# An antibody Fv against a glutathione S-transferase N-terminal domain

The starting design was an antibody Fv set against a largely helical face of a glutathione S-transferase N-terminal domain-containing protein from Xanthomonadales. All structures and effects on binding here were computational predictions, not measurements.

Target sequence: MMFTLYFSPGSASWVVHWLLIDLELPHQLRRLDLSAGQQKSTEYLALNPQGVVPTMLVDGQPVWETAGLLLHLADLRPQAGLAPAVGSLQRARYYQWMTQIVSQHVV

Starting design: VH: EVQLVESGGGLVQPGGSLRLSCAASGFTFFLYFMTWVRQAPGKGLEWVSVIRIGGVTYYADSVKGRFTISRHNSKNTLFLQMNSLRAEDTAVYYCARMFLLILMDVWGQGTTVTVSS VL: DIQMTQSPSSLSASVGDRVTITCRASQSIVYFLNWYQQKPGKAPKLLIFAASNLQTGAPSRFSGSGSGTDFTLTISSLQPEDFATYYCQQTYSRRGLTFGQGTKLEIK

Here is the predicted structure of the unmutated complex.
């Protein structure tokens, strides 16, 4: 499985990048210069119509939403101990936490 | 108010054991990674151990095999079981809350462990 | 194992001075570097995360920069309350969340 992360230093994409490293998932990086408006270019909007980072290519297919990306990556390596068992109360609380902290701690 | 309070420090002889506790309040404890960091007298900070929300643990090489980190989520408590203590384990031990493995945003006040004959 | 080396080990400066503290990693940590402030007898406090992001509540006179192996903490105009020891920390490798040895800042 191949991952390419579109990111900018100092942006919300930081947590997705860290998780790729922590899970030891091979990945490529594509840096955007947000001050130059690269996230609003015709080329990038074709990948992510929201015009923001992150966008992650999963086998060439664009997926965005930071919390969704974190949830997906955490499930690829269950032995890393990031996510509780599917169907547990702890899993429901984990979904709550992931969506809340991304919206509160990641711009 | 988010708060972490360590306890269980004290004076112990080399080869002895201690169990440290960290009581957490003001946040949803089971959703956070938790860590121990120590500081020897007059020295810098040294990371000791971390426990993830799923229970997976990592240890610094200096304590691996001697220390065990654990947590009791329903009691909002983090533990560090320290066995086979050595003089170089003498330090103030801090617990800290982590956002993932990225940063340590809330720290306790520390508890002092002294390993001396 | 990633070693973090801070420079200088200590310094003295006057109120109003611009102060620069550096941190060097033994291998690339990209931008996974935090800065902490510790006052005597107190627990450390997070100042900067991801090399350059100011923690909520930290004074705006603190800034961080750098990537790869070389990082800098800058205090633009030193205040009396900035007397403390400063630590960098890498969070690139989960097997060793290593700190630098610390930089003690004394106010003249």
């Amino acid at each position: 499985m191949m991952f390419t992360l579109y990111f900018s230093p100092g942006s919300a994409s930081w947590v997705v990048h860290w998780l790729l490293i922590d899970l030891e998932l091979p990945h490529q990086l594509r840096r955007l210069d947000l001050s130059a408006g690269q996230q609003k270019s015709t080329e990038y909007l074709a990948l992510n119509p929201q015009g923001v980072v992150p966008t992650m290519l999963v086998d060439g297919q664009p997926v965005w939403e930071t919390a969704g990306l974190l949830l997906h990556l955490a499930d690829l390596r269950p032995q890393a101990g990031l996510a509780p068992a599917v169907g547990s109360l702890q899993r429901a609380r984990y979904y709550q936490w992931m969506t809340q902290i991304v919206s509160q701690h990641v711009v | 108010e988010v708060q972490l309070v360590e306890s269980g420090g004290g004076l112990v002889q080399p080869g002895g054991s201690l169990r440290l506790s960290c009581a957490a309040s003001g946040f949803t404890f089971f959703l956070y990674f938790m860590t121990w960091v120590r500081q020897a007298p007059g020295k810098g900070l040294e990371w000791v151990s971390v426990i993830r929300i799923g229970g997976v643990t990592y240890y610094a090489d200096s304590v691996k095999g001697r220390f065990t980190i654990s947590r009791h989520n329903s009691k909002n408590t983090l533990f560090l079981q320290m066995n086979s203590l050595r003089a170089e384990d003498t330090a103030v031990y801090y617990c800290a809350r982590m956002f993932l493995l990225i940063l340590m945003d809330v720290w306790g006040q520390g508890t002092t462990v002294t390993v001396s004959s | 194992d990633i070693q973090m080396t801070q420079s200088p080990s200590s310094l003295s400066a006057s109120v109003g001075d611009r102060v620069t503290i550096t941190c060097r990693a033994s291998q690339s940590i990209v931008y996974f570097l935090n800065w902490y402030q510790q006052k005597p007898g107190k627990a450390p406090k997070l100042l900067i995360f991801a090399a350059s992001n100011l923690q909520t509540g930290a004074p705006s006179r603190f800034s961080g920069s750098g990537s790869g192996t070389d990082f800098t903490l800058t205090i633009s105009s030193l205040q009396p309350e900035d007397f403390a020891t400063y630590y960098c920390q890498q969070t690139y490798s989960r097997r060793g969340l290593t700190f630098g040895q610390g930089t003690k800042l004394e106010i003249k």

Numbering runs sequentially along each chain; binder residues are marked heavy or light, and all others belong to the target.

CDR-H3 and CDR-L1 lay against the target helix bearing Trp14, Val15, His17 and Trp18, with CDR-L3 near Ile21 and Asp22. CDR-H1 met a second helix around Trp97, and CDR-H2 met the loop at Gly81. Each round was compared with the reference, the best design up to then, and edits were carried forward only when they made a new reference.

## The two helices

In round 1, heavy Leu100Val + light Phe32Trp was predicted to be tolerated. The valine still touched target Trp18 and Trp97, while the tryptophan kept His17, Trp18 and Ile21 but left Trp14. The pose shifted, trading contacts elsewhere with no clear net benefit.

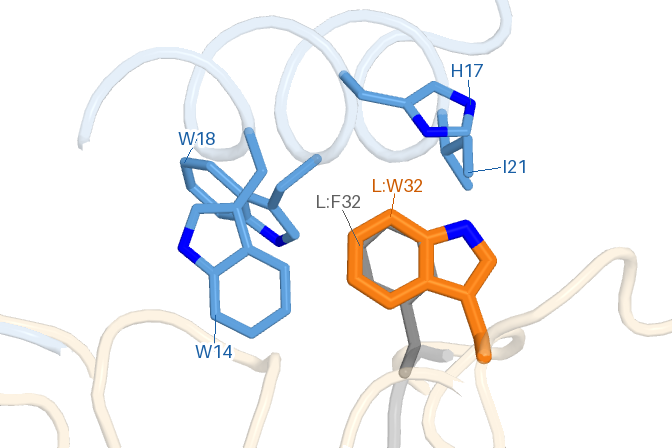
Light Phe32Trp beside target Trp14, His17, Trp18 and Ile21, with the old side chain gray, the new one orange and target residues blue. These views use one predicted model apiece and draw its polar contacts as dashes; a bond that most other predictions lack is treated as absent in the text.

Round 2, heavy Phe30Gly + heavy Ile53Met, left computed binding about level. Methionine took over the packing on target Leu82 and Tyr94. Glycine gave up Arg93, suggesting that this contact contributed little.

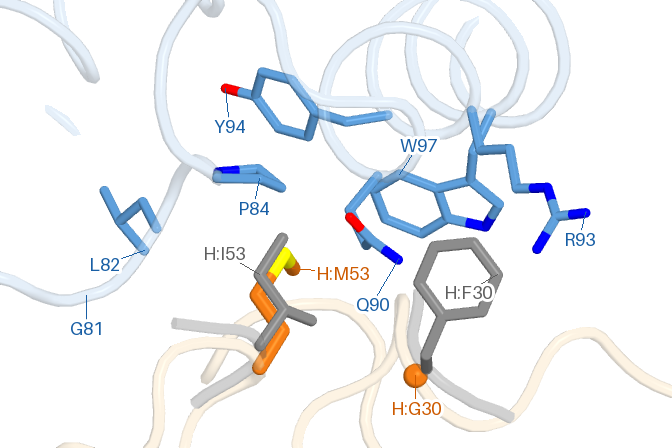
Heavy Ile53Met and Phe30Gly near target Leu82, Arg93 and Tyr94.

With heavy Phe33Arg + heavy Ile102Arg + light Thr91Ser in round 3, computed binding went down. Both arginines formed salt bridges with target Asp22, and the serine gained a backbone hydrogen bond to Trp18. However, heavy 33 left Leu82, and heavy 102 left Trp14 and Val15. The new ion pairs probably could not repay the lost hydrophobic packing.

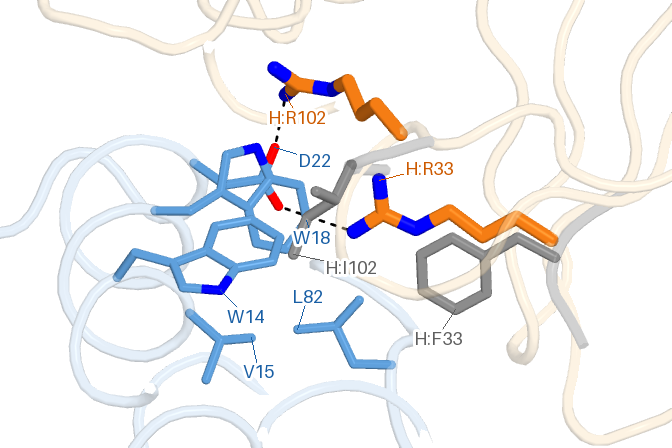
Heavy Ile102Arg and Phe33Arg among target Trp14, Val15, Trp18, Asp22 and Leu82.

Heavy Leu31Thr + heavy Phe99Trp, in round 4, made no clear difference to predicted binding. The larger ring added target Trp14, Trp97 and Val106 to its contacts with Val15 and Ile101. The threonine kept Trp97 but lost Arg93 and Tyr94, so gain and loss may have cancelled.

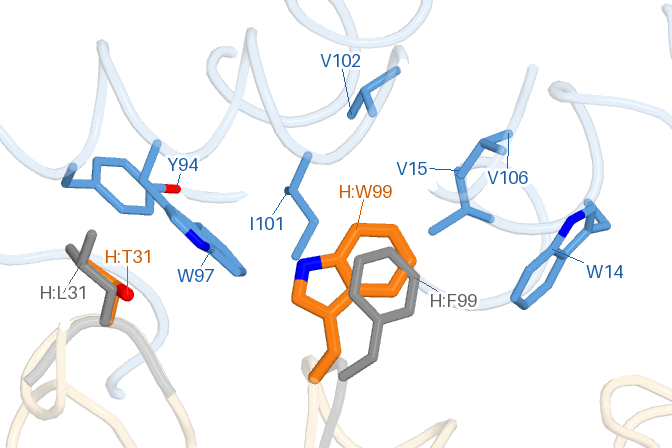
Heavy Phe99Trp and Leu31Thr near target Trp14, Val15, Tyr94, Trp97 and Ile101.

In round 5, heavy Leu101Gly + heavy Ile102Leu improved the modelled interface and became the reference. Heavy Leu102 covered target Trp14, Val15 and Trp18 as isoleucine had. The glycine nearly lost touch with Trp18, but heavy Phe33 now packed on that ring, and heavy Tyr32 hydrogen-bonded to Trp97. Removing a side chain may have let its neighbours settle closer.

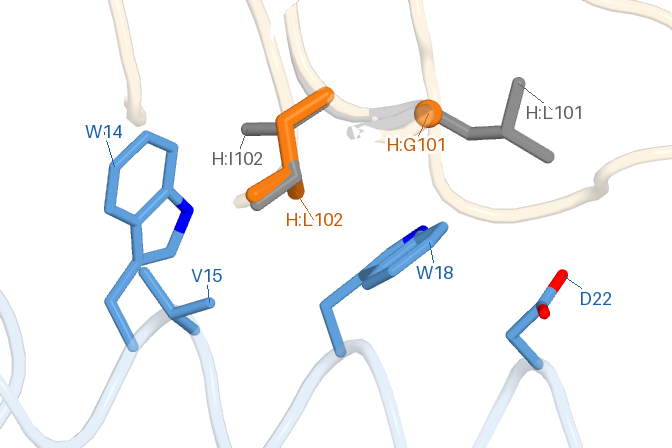
Heavy Ile102Leu and Leu101Gly beside target Trp14, Val15 and Trp18.

Round 6, heavy Leu102Arg + light Tyr31Phe, was predicted to weaken binding. Arginine again exchanged target Trp14 and Val15 for a salt bridge with Asp22. Light Tyr31 had packed on Phe7, Pro9, Trp14 and His17 and hydrogen-bonded to His17; phenylalanine, lacking the hydroxyl, only grazed Phe7. Either loss could have been responsible.

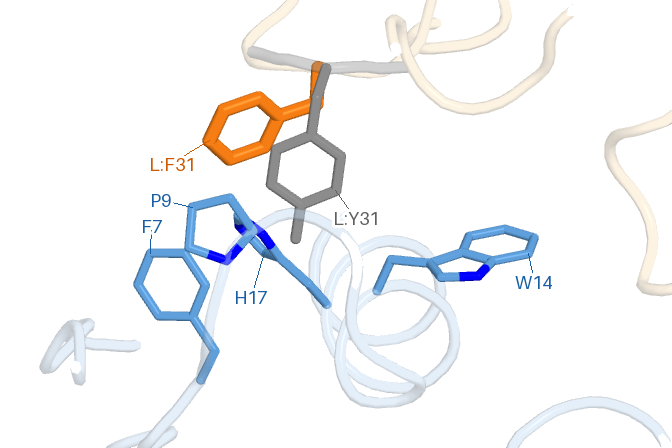
Light Tyr31Phe near target Phe7, Pro9, Trp14 and His17.

## The flanking loops and the rim of CDR-H3

Round 7 brought heavy Val56Ile + light Asn53Lys + light Tyr92Leu, which was predicted to be advantageous and became the reference. The isoleucine kept target Ala80 but not Gly81, and the leucine kept Ile21. Where asparagine had only brushed Gly10, the longer lysine hydrogen-bonded to its backbone and packed on Gly10 and Val107. Heavy Leu103 also met Trp14. These additions plausibly helped, though no edit was tested alone.

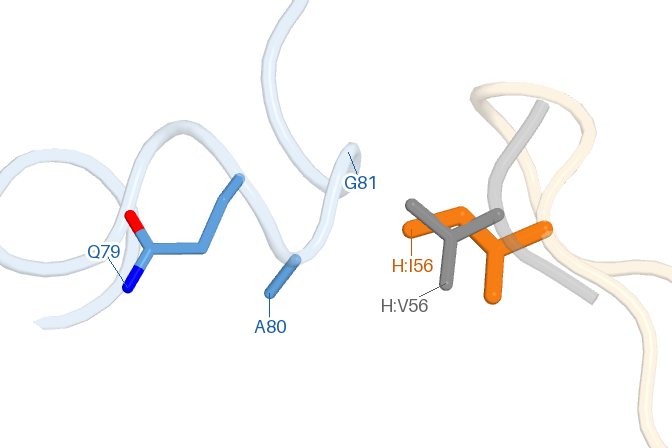
Heavy Val56Ile beside target Gln79, Ala80 and Gly81.

The modelled interface deteriorated with heavy Leu103Phe + light Tyr31Leu in round 8. Heavy 103 stayed on target Trp14, but light Leu31 retained only Trp14, losing Phe7, Pro9 and the His17 hydrogen bond. Together with round 6, this suggested that the site wanted both the ring and the hydroxyl of tyrosine.

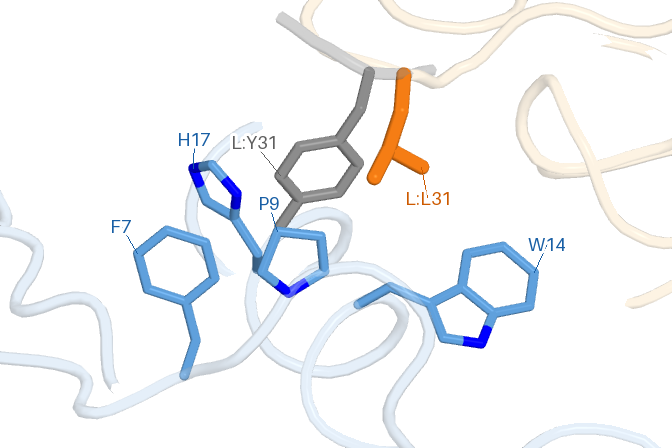
Light Tyr31Leu near target Phe7, Pro9, Trp14 and His17.

In round 9, heavy Gly101Val + light Val30Leu lowered computed binding. Light 30 remained marginal to the interface. The valine packed on target Trp18, while heavy Phe33 lost that contact, reversing the exchange of round 5. A side chain at heavy 101 seemed to keep the phenylalanine off Trp18.

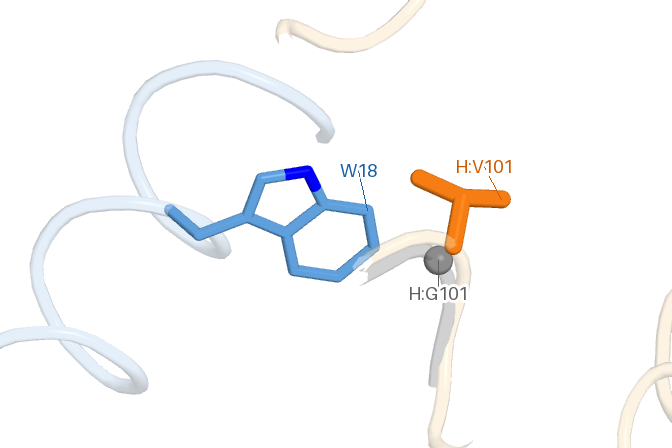
Heavy Gly101Val beside target Trp18.

Heavy Tyr32Lys + heavy Phe99Asp + heavy Gly101Asn, in round 10, was predicted to be severely damaging. Heavy 32 lost target Trp97, and heavy 99 lost its whole patch of Val15, Trp97, Ile101, His105 and Val106. The asparagine hydrogen-bonded to Trp14, but heavy Phe33 again left Trp18. Charged groups are costly to strip of water and were probably poor substitutes for rings on this greasy surface.

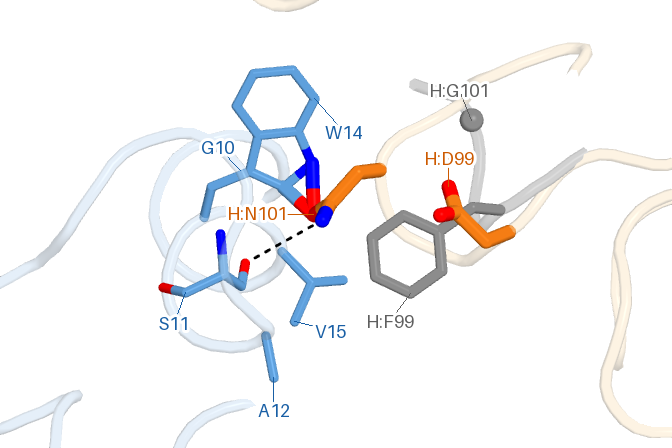
Heavy Phe99Asp and Gly101Asn near target Trp14 and Val15, with the old binder laid onto the new pose.

For round 11, heavy Ile53Pro + light Thr91Ser raised computed binding and became the reference. Proline, like the isoleucine by then, scarcely reached target Gly81 and Leu82, but heavy Arg52 beside it gained a hydrogen bond to the Ala80 backbone, perhaps because the loop stiffened. The serine turned a glancing contact with Trp18 into a backbone hydrogen bond, as in round 3, making the arginines the likelier cause of that earlier decline.

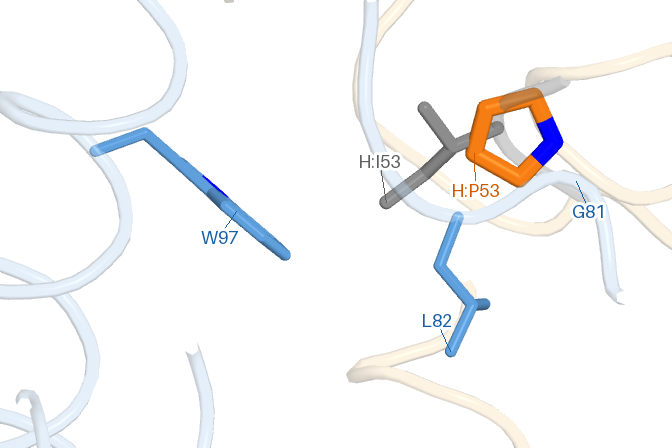
Heavy Ile53Pro near target Gly81, Leu82 and Trp97.

## Around Asp22

Computed binding fell sharply in round 12, with heavy Leu31Ile + heavy Leu102Arg. The isoleucine kept target Tyr94 and Trp97, although heavy Thr28 replaced heavy Tyr32 on Trp97. Arginine once more abandoned Trp14 and Val15 for Asp22. Every design with heavy Arg102 had fared worse, whatever accompanied it, which pointed to a need for a hydrophobic side chain there.

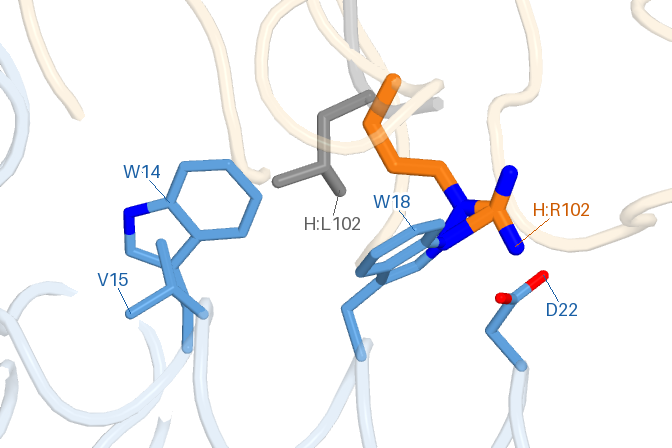
Heavy Leu102Arg among target Trp14, Val15, Trp18 and Asp22.

Round 13, heavy Arg52Leu + heavy Pro53Leu, was predicted to weaken binding greatly. Heavy 52 lost its salt bridge with target Asp22 and its hydrogen bond to Ala80, neither of which a leucine side chain can make. Light Arg94 also lost its bond to the Asp22 backbone. Heavy Leu53 reached Trp97, apparently too little to replace this polar anchoring.

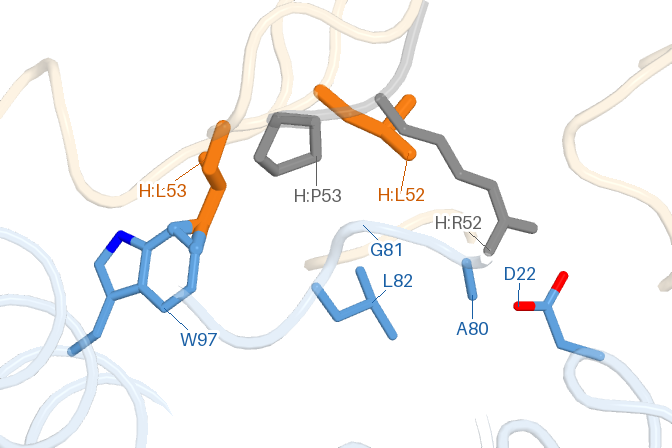
Heavy Arg52Leu and Pro53Leu near target Asp22, Ala80 and Trp97.

In round 14, heavy Leu103Tyr + light Leu92Phe + light Arg94Lys was predicted to be neutral. The tyrosine kept target Trp14 and added packing and hydrogen bonding with His105, and the phenylalanine stayed on Ile21. The lysine kept the Asp22 backbone bond but moved its salt bridge from Asp22 to Glu24. Heavy Arg52 let go of Ala80, possibly offsetting the gains.

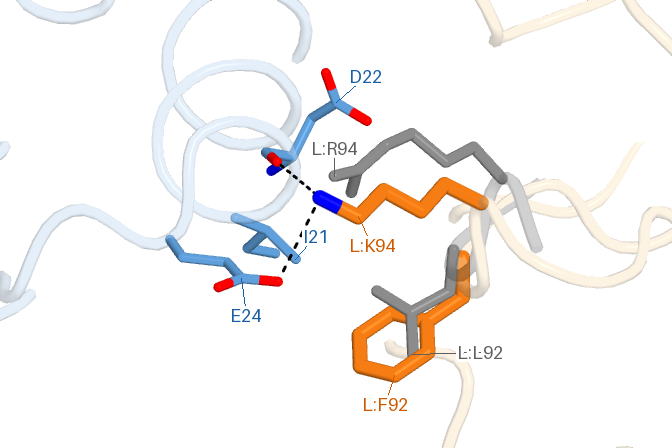
Light Arg94Lys and Leu92Phe beside target Ile21, Asp22 and Glu24.

## CDR-L1, CDR-H1 and their neighbours

With heavy Phe30Val + light Phe32Ile in round 15, the modelled interface deteriorated markedly. The valine left target Arg93 and barely reached Gln90. The isoleucine kept Trp14 and Trp18 but lost His17 and Ile21, and light Tyr31 lost its His17 hydrogen bond. Since even glycine had been tolerated at heavy 30, the missing light-chain ring was the likelier cause.

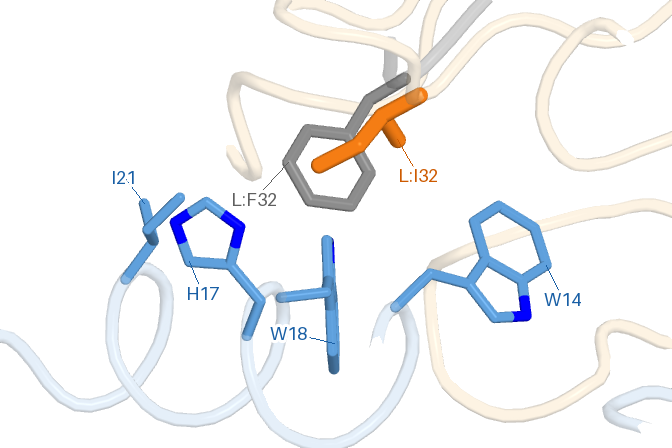
Light Phe32Ile against target Trp14, His17, Trp18 and Ile21.

Heavy Leu31Ile + heavy Leu100Ile + light Arg94Lys, in round 16, was predicted to be damaging. Heavy 31 still met target Tyr94 and Trp97, heavy 100 still met Trp18, and the lysine switched its salt bridge to Glu24 as in the neutral round 14. The contacts did not explain the decline.

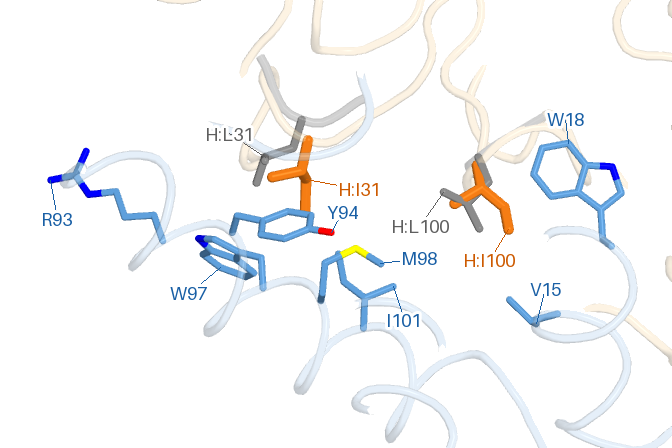
Heavy Leu31Ile and Leu100Ile near target Trp18, Tyr94 and Trp97.

In round 17, heavy Phe30Lys + heavy Ile56Tyr reduced computed binding. The lysine gave up packing on target Gln90 and Arg93, whose positive charge may have repelled it. The tyrosine left Ala80 and only skimmed Gln79, and heavy Arg52 lost its Ala80 bond, so the bulky ring may have unseated CDR-H2.

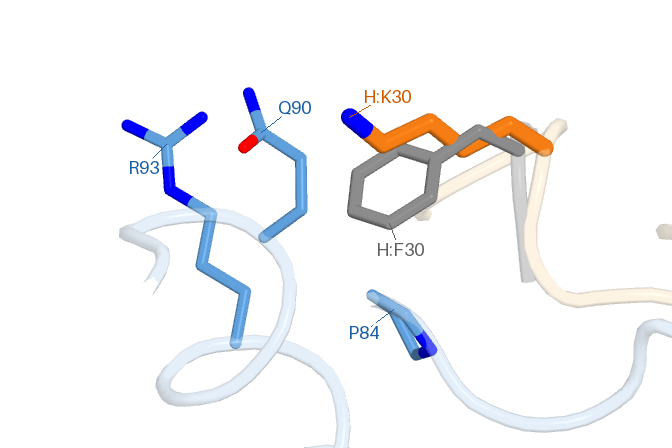
Heavy Phe30Lys near target Pro84, Gln90 and Arg93.

Round 18, heavy Arg52Lys + heavy Gly54Pro + light Phe32Glu, was predicted to weaken binding drastically. The complex could not be modelled reliably, so the new contacts were unknown. The edits shortened the side chain that reached target Asp22 and Ala80, removed the backbone NH from the residue bonded to Gly81, and put a charge where a ring had covered Trp14, His17, Trp18 and Ile21. Any of these could have mattered.

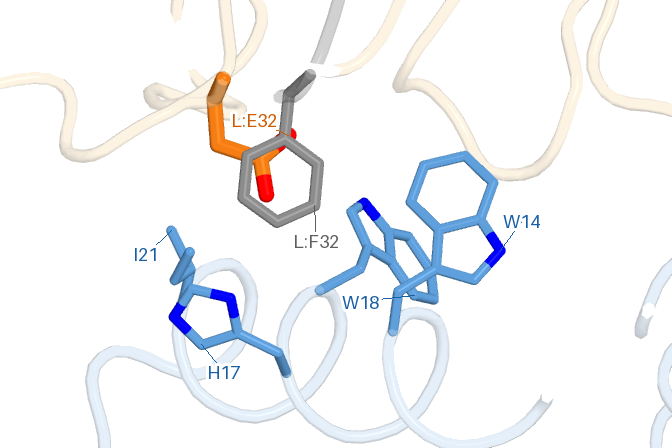
Light Phe32Glu near target Trp14, His17, Trp18 and Ile21.

## The whole interface

The best design was the reference from round 11, carrying heavy Ile53Pro, Val56Ile, Leu101Gly and Ile102Leu with light Asn53Lys, Thr91Ser and Tyr92Leu. Its interface was modelled confidently, and its predicted binding was far better than at the start.

Final design: VH: EVQLVESGGGLVQPGGSLRLSCAASGFTFFLYFMTWVRQAPGKGLEWVSVIRPGGITYYADSVKGRFTISRHNSKNTLFLQMNSLRAEDTAVYYCARMFLGLLMDVWGQGTTVTVSS VL: DIQMTQSPSSLSASVGDRVTITCRASQSIVYFLNWYQQKPGKAPKLLIFAASKLQTGAPSRFSGSGSGTDFTLTISSLQPEDFATYYCQQSLSRRGLTFGQGTKLEIK

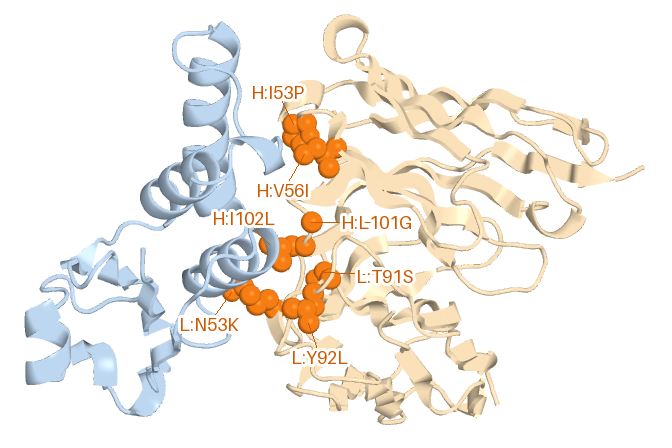
The final complex, with the target pale blue, the binder pale orange and side chains that differ from the start as orange spheres.

Edits always came in groups, so preferences at single positions remained inferences. The predictions favored hydrophobic cover over target Trp14, Val15 and Trp18: leucine at heavy 102, an aromatic ring at heavy 99, and glycine at heavy 101, which seemed to make room for heavy Phe33. They favored tyrosine at light 31 and an aromatic ring at light 32 around His17, and heavy Tyr32 on Trp97.

Around that core, they favored heavy Arg52 linking Asp22 to Ala80, heavy Gly54 bonded to Gly81, and backbone hydrogen bonding involving light Lys53 and Ser91. Heavy 30, heavy 103 and light 92 appeared more permissive. The predictions argued against adding a side chain at heavy 101, removing the CDR-L1 rings or heavy Arg52, and putting charges into the hydrophobic core, even where they gained a salt bridge.